Minibinder design against Eremothecium gossypii D-aminoacyl-tRNA deacylase

A proline in a glycine-proline loop marks one end of the binding site on D-aminoacyl-tRNA deacylase from Eremothecium gossypii, the target of this 69-residue minibinder. All structures and effects here are computed predictions, and no binding has been measured.

Target sequence: MRVVIQRVSQASVVVENKLISSIKTGYMLLVGISTEDTIADIEKSVRKVSGLRLFPDDSNAQWKRSIKDIGGEVLSISQFTLIARTKKGTRPDFHEAQKGHLALEMYDRFLDLLRQELGEKQVQDGEFGAMMSCSLTNEGPVTIIYDTKE

Starting binder: GKKMYLSVTLIIRQGDEVRRYSFRLSKNEDDKFDFAEALEIAQSIAARYPGGKAELTMTPVESDDDDDQ

Predicted starting complex, target first:
Amino acid sequence: MRVVIQRVSQASVVVENKLISSIKTGYMLLVGISTEDTIADIEKSVRKVSGLRLFPDDSNAQWKRSIKDIGGEVLSISQFTLIARTKKGTRPDFHEAQKGHLALEMYDRFLDLLRQELGEKQVQDGEFGAMMSCSLTNEGPVTIIYDTKE
Amino acid sequence: GKKMYLSVTLIIRQGDEVRRYSFRLSKNEDDKFDFAEALEIAQSIAARYPGGKAELTMTPVESDDDDDQ
């Protein structure tokens, strides 16, 4: 399981000129889940995202506060390559469609656990399968790539 | 016919300096846009300017295509 973590002061997703999701200070995540990932990988990723201290404290000392400590928000976007193989208007490989469904179930579990950790309203998602326009402002810049298999 | 590209615009603000980068990605071998690749490219550029702000927009766009553009 791979999670690309962007520290942001804002992020948003627009689909067909309509704002789908919008956050202020927090993280924008790109989440890649394969069918071979387990609940243990998801739990590791949730702990990492919630526990990383990438924010300053009240005295502006860097790397002191977690996203949970500051009440920050998360905008999570699934980057699932198995589903990306399904072309619009063509027949998907039946085995690929099954793998995509399983990865989506695991991704939904990731969102559920992250919401349990950070708060239900603190976690927003993109629109699965849609032509999303993603915008963000990375502060720093700060980007962390976390892979549960490394 | 028209083809779809992922248009990536990166604006880096560092003090009073503003730098603009733009590029396009075609779909990957799975016929999908790889947002992670777009972010990695943008991150490698932005890492040259520590202490700044990197404003990134990744938007699917249609482009007229005379076969290889």

In the starting design, binder strand 3 pairs with the target's strand through backbone hydrogen bonds from Ala54, Leu56 and Met58 to target Asn138, Leu136 and Cys134. Binder Gly51 and Gly52 extend this pairing to target Gly140, while helix 1 lies across target Leu30, Thr143 and Pro141. Each mutant is built on the best design so far, and all substitutions are in the binder.

The predicted binding outcome for E55L, compared with the starting design, is a large loss. Glu55, on strand 3, rests against target Thr137, but with leucine there the binder cannot be placed reliably. Leucine removes a charge and adds a greasy surface, although the contact with an uncharged threonine does not explain so large an effect.

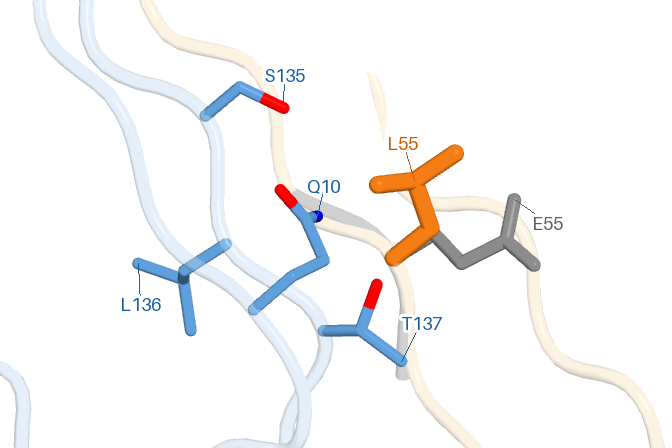
E55L near target Ser135, Leu136 and Thr137, with the old side chain in gray, the new one in orange and target residues in blue. Here and below, any dashes link polar atoms that lie close in one sampled model; the text counts only contacts that most of the models share.

E55Q is evaluated next, and this mutant is predicted to bind more weakly than the starting design. Its placement is also uncertain. Glutamine keeps nearly the shape that glutamate presents to target Thr137, which suggests that the negative charge matters.

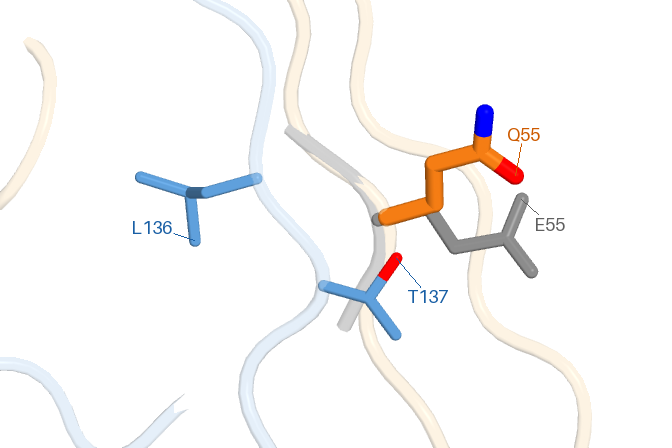
E55Q beside target Leu136 and Thr137.

F33I + F35A + L56Y: a far worse binder by prediction. Originally, binder loop residue Phe33 touches target Met131, Phe35 in helix 1 covers target Leu30 and Cys134, and Leu56 meets target Leu136. No dependable arrangement emerges for the mutant. Stripping away the Phe35 ring or crowding position 56 could be responsible, but the effects cannot be separated.

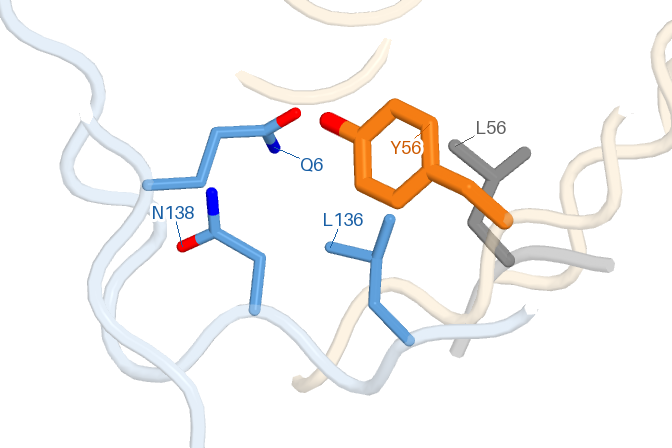
L56Y among target Gln6, Leu136 and Asn138.

The binder bearing D30E + F35I + K53V is predicted to perform like the starting design. Binder loop residue 30 still touches target Arg85, and strand residue 53 still touches target Glu139, but both salt bridges disappear. Ile35 keeps target Leu30 and loses Cys134. Hydrogen bonds from binder Phe33, Thr57 and Thr59 also go, and the contacts do not show what offsets these losses.

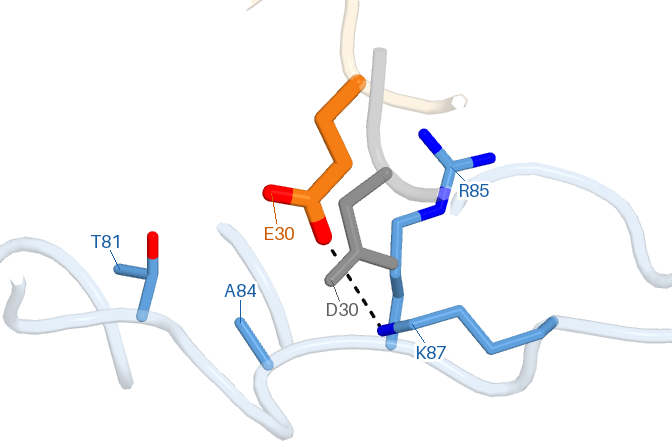
D30E near target Thr81, Ala84 and Arg85.

Relative to the starting design, L39F + K53D + L56Y weakens the modelled association. In helix 1, Phe39 reaches beyond target Leu30 to Gln6, Met28 and Leu136, and Tyr56 keeps its predecessor's contacts. Asp53, however, replaces the salt bridge to target Glu139 with a nearby like charge, and binder Thr57 and Thr59 lose their hydrogen bonds. Repulsion is a plausible cause, though not an isolated one.

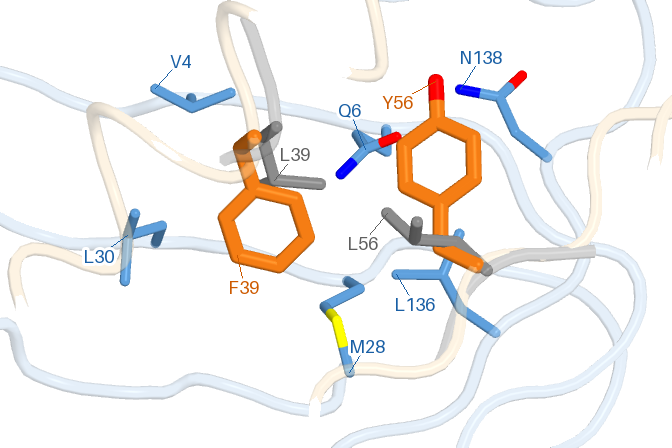
L39F and L56Y among target Gln6, Met28, Leu30 and Leu136.

If F35M is made, binding is likely to be comparable. Methionine covers target Leu30 and Cys134 just as phenylalanine does, so a flexible nonpolar chain seems an adequate stand-in for the ring.

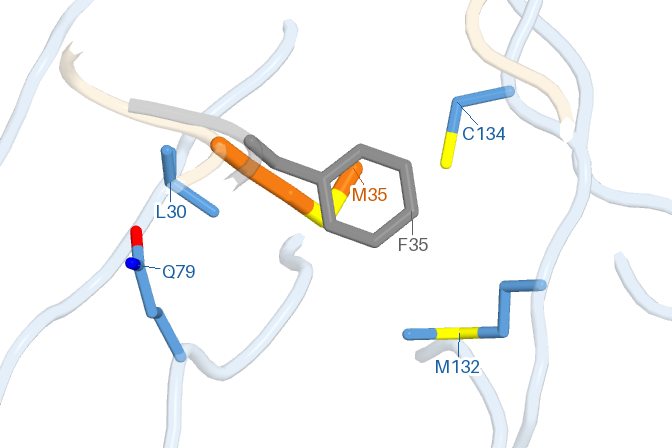
F35M beside target Leu30, Gln79, Met132 and Cys134.

For E55N, the computed binding outcome is a large loss, again without a trustworthy placement. Asparagine is both neutral and shorter than the glutamate lying against target Thr137. It fares worse than glutamine, hinting that length matters as well as charge.

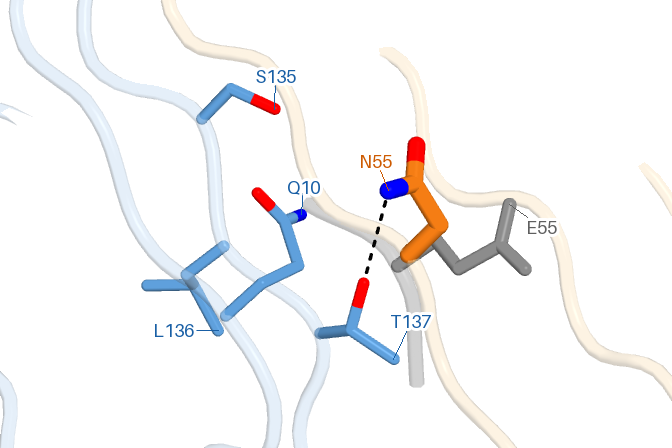
E55N near target Ser135, Leu136 and Thr137.

On evaluation, K53W is predicted to bind more weakly than the starting design. Tryptophan spreads over target Ser9, Thr137 and Glu139 but cannot form lysine's salt bridge. A bulky ring apparently suits this polar surface poorly. Charge is probably not the whole explanation, since the mutant containing Val53 holds level.

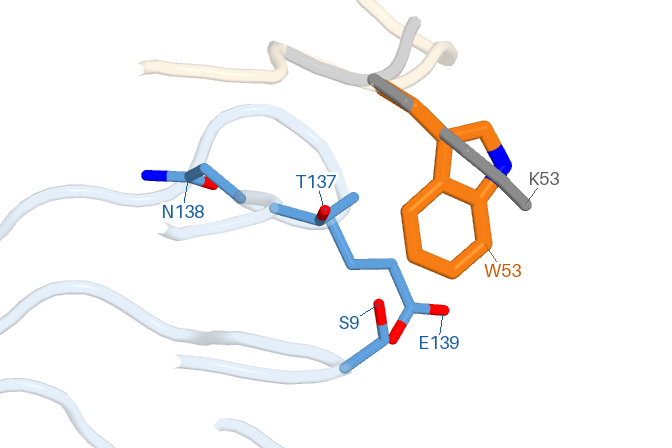
W53 replacing K53 (K53W) beside target Ser9, Thr137 and Glu139.

D31N + K32R + K53G: a worse binder in the prediction. In the binder's loop, position 31 stays clear of the target and Arg32 only grazes target Phe80. Gly53 gives up the salt bridge and merely brushes target Asn138. Binder Gly52 loses its backbone bond to target Gly140, although binder Gln43 gains a hydrogen bond to Thr143. Another glycine may loosen the beginning of strand 3.

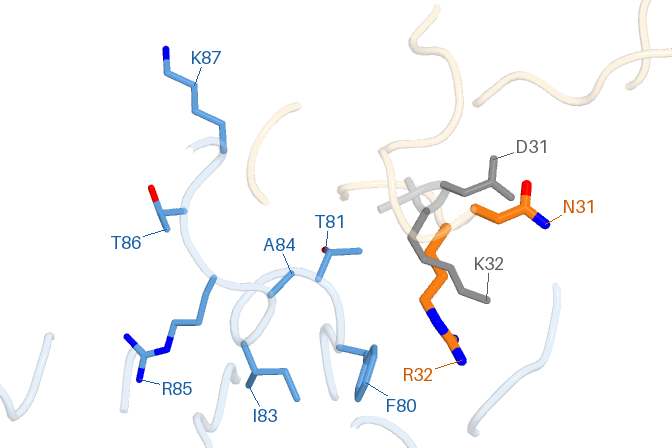
K32R and D31N near target Phe80, Thr81 and Arg85.

The binder bearing F33Y is expected to match the starting design. Tyr33 makes no lasting contact, giving up both target Met131 and the backbone hydrogen bond to target Gln79. Phenylalanine therefore seems to contribute little here.

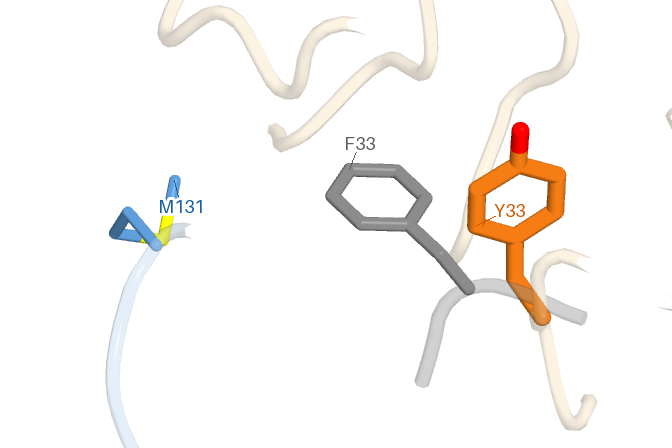
F33Y near target Met131.

Relative to the starting design, F33L + A46L + E55A leaves the predicted association about as strong. The binder sits differently, however. Leu33 meets target Glu150 instead of Met131, Leu46 in helix 1 meets Gln62 and Trp63 instead of Pro141, and Ala55 moves from Thr137 to Pro141. This result does not show that the original arrangement tolerates these substitutions.

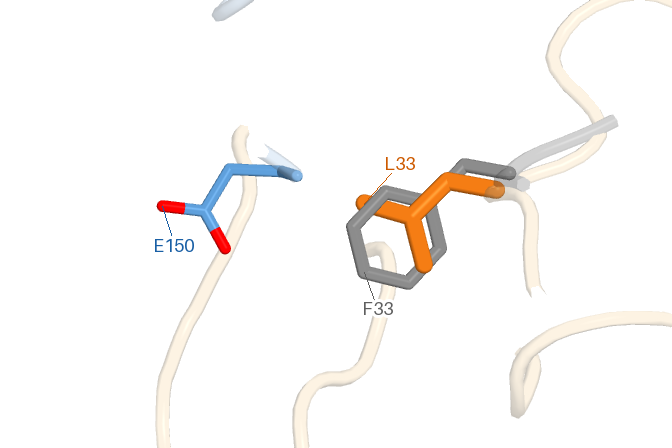
F33L near target Glu150, with the old binder laid onto the new pose.

If D30N is made, binding is likely to stay about the same. The neutral amide loses the salt bridge and all regular contact with target Arg85, while binder Gln43 gains a hydrogen bond to target Thr143. As with D30E, this loop's salt bridge looks dispensable.

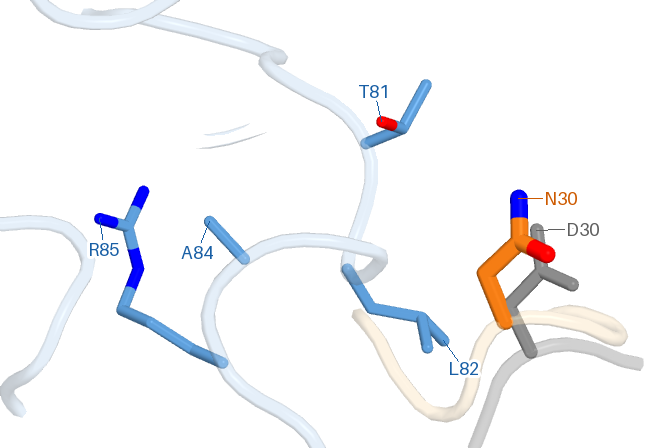
D30N near target Thr81, Leu82 and Arg85.

The predicted binding outcome for D34E + K53D + L56E is a loss. Binder loop residue 34 loses its faint contact with target Gln79, Asp53 again sits close to target Glu139, and binder Phe33 loses its contacts. Glu56 keeps the strand pairing and adds a hydrogen bond to target Gln6. Repulsion at 53 or a charge against nonpolar target Leu136 could outweigh that bond.

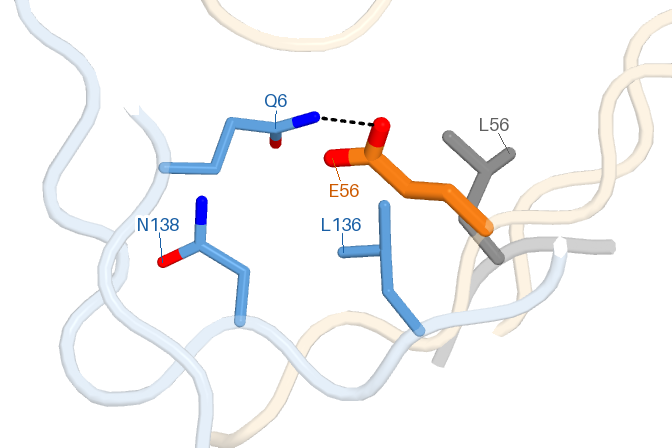
L56E among target Gln6, Leu136 and Asn138.

When F33M is evaluated, it is predicted to bind more strongly than the starting design, and it becomes the best design so far. Met33 keeps the contact with target Met131 but drops the backbone bond to Gln79, while binder Asp34 gains a salt bridge to target Arg85. The flexible side chain may let the loop settle more comfortably than either aromatic ring does.

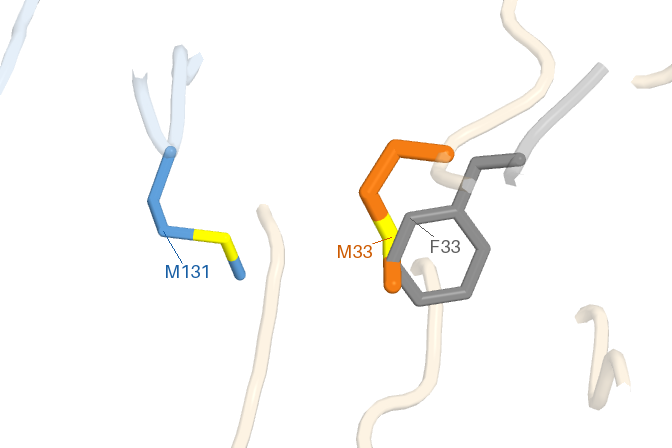
F33M beside target Met131.

F35Y: a better binder by prediction, and it is carried forward with Met33. In the F33M design, Phe35 touches target Leu30, Gln79, Met132 and Cys134. Tyrosine keeps the packing with the last two and hydrogen-bonds to the Met132 backbone. Its hydroxyl probably supplies an anchor that phenylalanine, methionine and isoleucine lack. Binder Lys53 and Met58 gain contact with target Thr137 and Cys134, respectively, while the Asp34 salt bridge and the Thr57 hydrogen bond lapse.

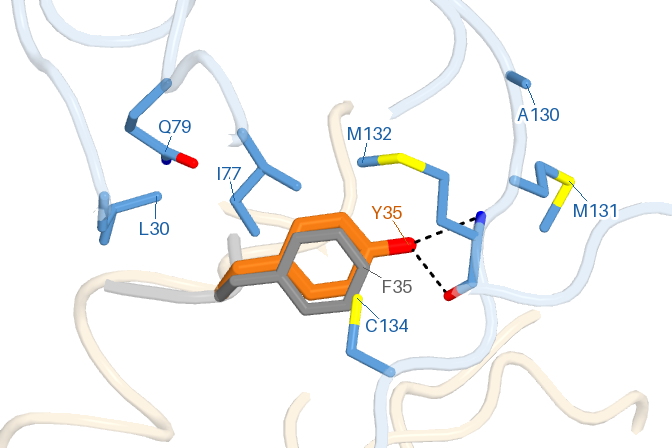
F35Y among target Leu30, Gln79, Met132 and Cys134.

The binder bearing D31E + L39T + E40L is predicted to outperform the best design so far, and all three substitutions are kept. Glu31 remains away from the target. In helix 1, Thr39 touches target Gln6 as well as Leu30, and Leu40 covers target Val4 and Ile145, which glutamate left unengaged. Binder Tyr35 now reaches target Ile77 and binder Gln43 hydrogen-bonds to Gln6 and Asn138, though Met58 loses its packing against Cys134. Nonpolar coverage and a better seated helix are plausible reasons, but no single substitution can be credited.

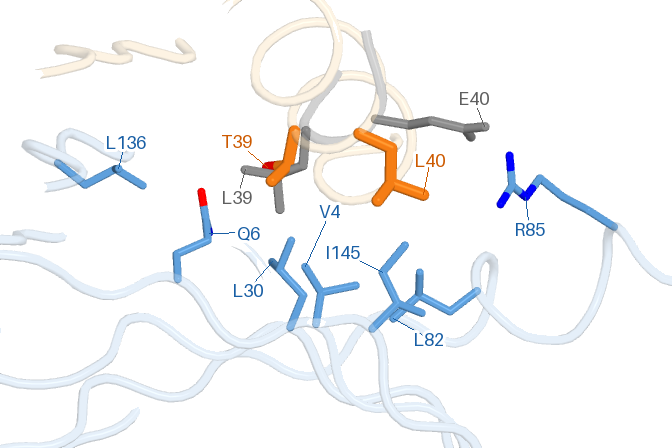
L39T and E40L among target Val4, Gln6, Leu30 and Ile145.

Relative to the best design so far, T39S + L40A + G52Q greatly weakens the modelled association. Ser39 hydrogen-bonds to target Gln6 but leaves Leu30, and Ala40 no longer reaches Val4 or Ile145. Gln52 loses glycine's backbone bond to target Gly140 and only skims the surface. Binder Tyr35, Glu55 and Pro60 also shed contacts, although Thr57 regains its hydrogen bond. Thinner helix packing and a loop that needs glycine's flexibility may both contribute.

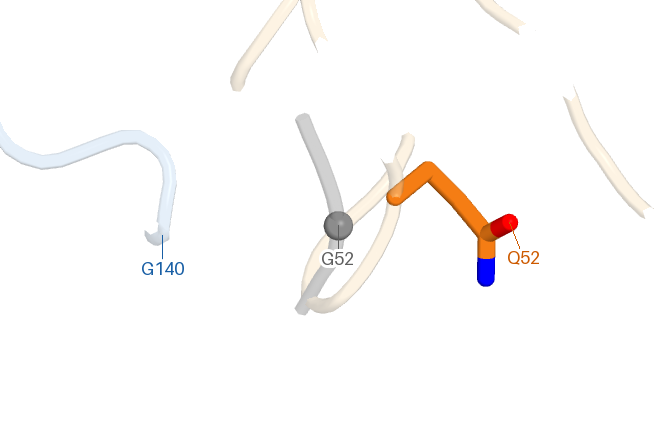
G52Q beside target Gly140.

If A46G is made, binding is likely to be comparable to the best design so far. Without its methyl group, this helix residue hardly reaches target Pro141, but binder Ala54 picks up that contact, perhaps compensating. Binder Leu40 loses target Val4 and Gln43 loses its hydrogen bonds. Alanine is retained.

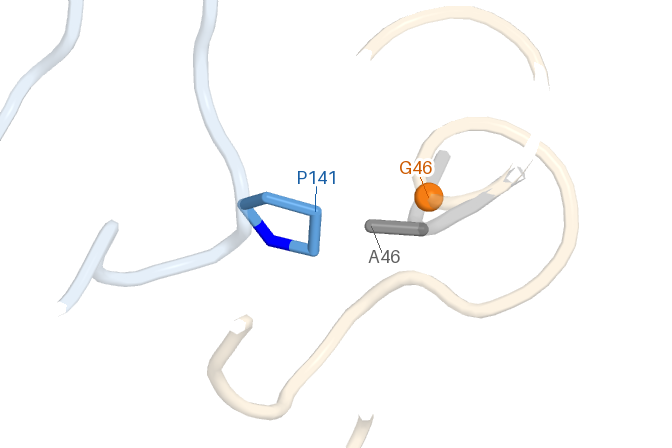
A46G beside target Pro141.

The predicted binding outcome for L40Y, against the best design so far, is a wash. Tyrosine covers target Val4 and Ile145 as leucine does and also reaches Leu82. The patch seems to accept a larger side chain without rewarding it, so leucine stays.

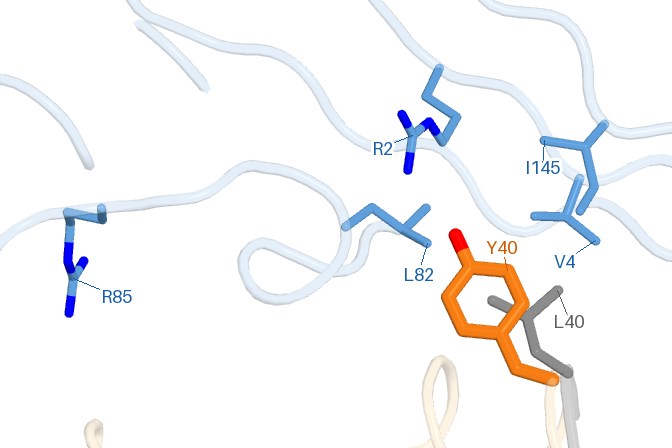
L40Y among target Val4, Leu82 and Ile145.

The best design overall carries D31E + F33M + F35Y + L39T + E40L. It is predicted to bind far better than the starting design, and its interface is modelled with confidence.

Final binder: GKKMYLSVTLIIRQGDEVRRYSFRLSKNEDEKMDYAEATLIAQSIAARYPGGKAELTMTPVESDDDDDQ

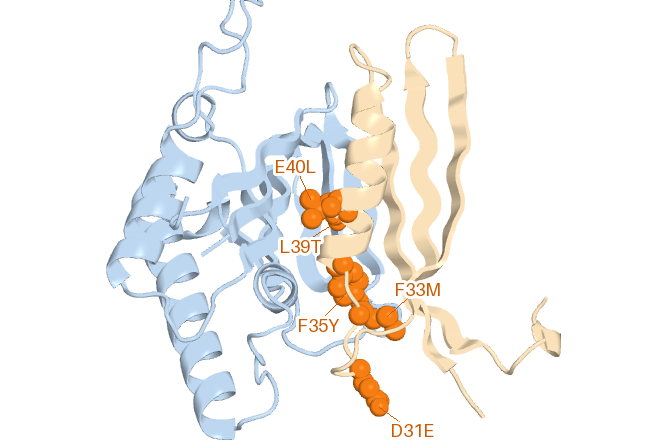
The whole final complex, with the target in pale blue, the binder in pale orange and the side chains that differ from the start as orange spheres.

The predictions favor a binder that pairs its backbone with the target from Cys134 to Gly140, entering through Gly51 and Gly52. Along that strand they favor lysine at 53 opposite target Glu139, glutamate at 55 against Thr137 and leucine at 56 against Leu136, with binder Thr59 and Pro60 meeting target Ser133.

On the helix side, they favor flexible methionine at 33 against target Met131, and tyrosine at 35 for both packing and a hydrogen bond to the Met132 backbone. Threonine at 39 over target Leu30 works together with a sizeable hydrophobic residue at 40 over Val4 and Ile145. Binder Gln43 supplies polar partners for target Gln6 and Asn138, and a small residue suffices at 46 beside Pro141. Salt bridges to target Arg85 appear optional.

The predictions disfavor leucine, glutamine or asparagine at 55 and tryptophan at 53. On evidence from combined substitutions only, they also argue against aspartate or glycine at 53, tyrosine or glutamate at 56, alanine at 35, and shrinking positions 39 and 40 while replacing Gly52.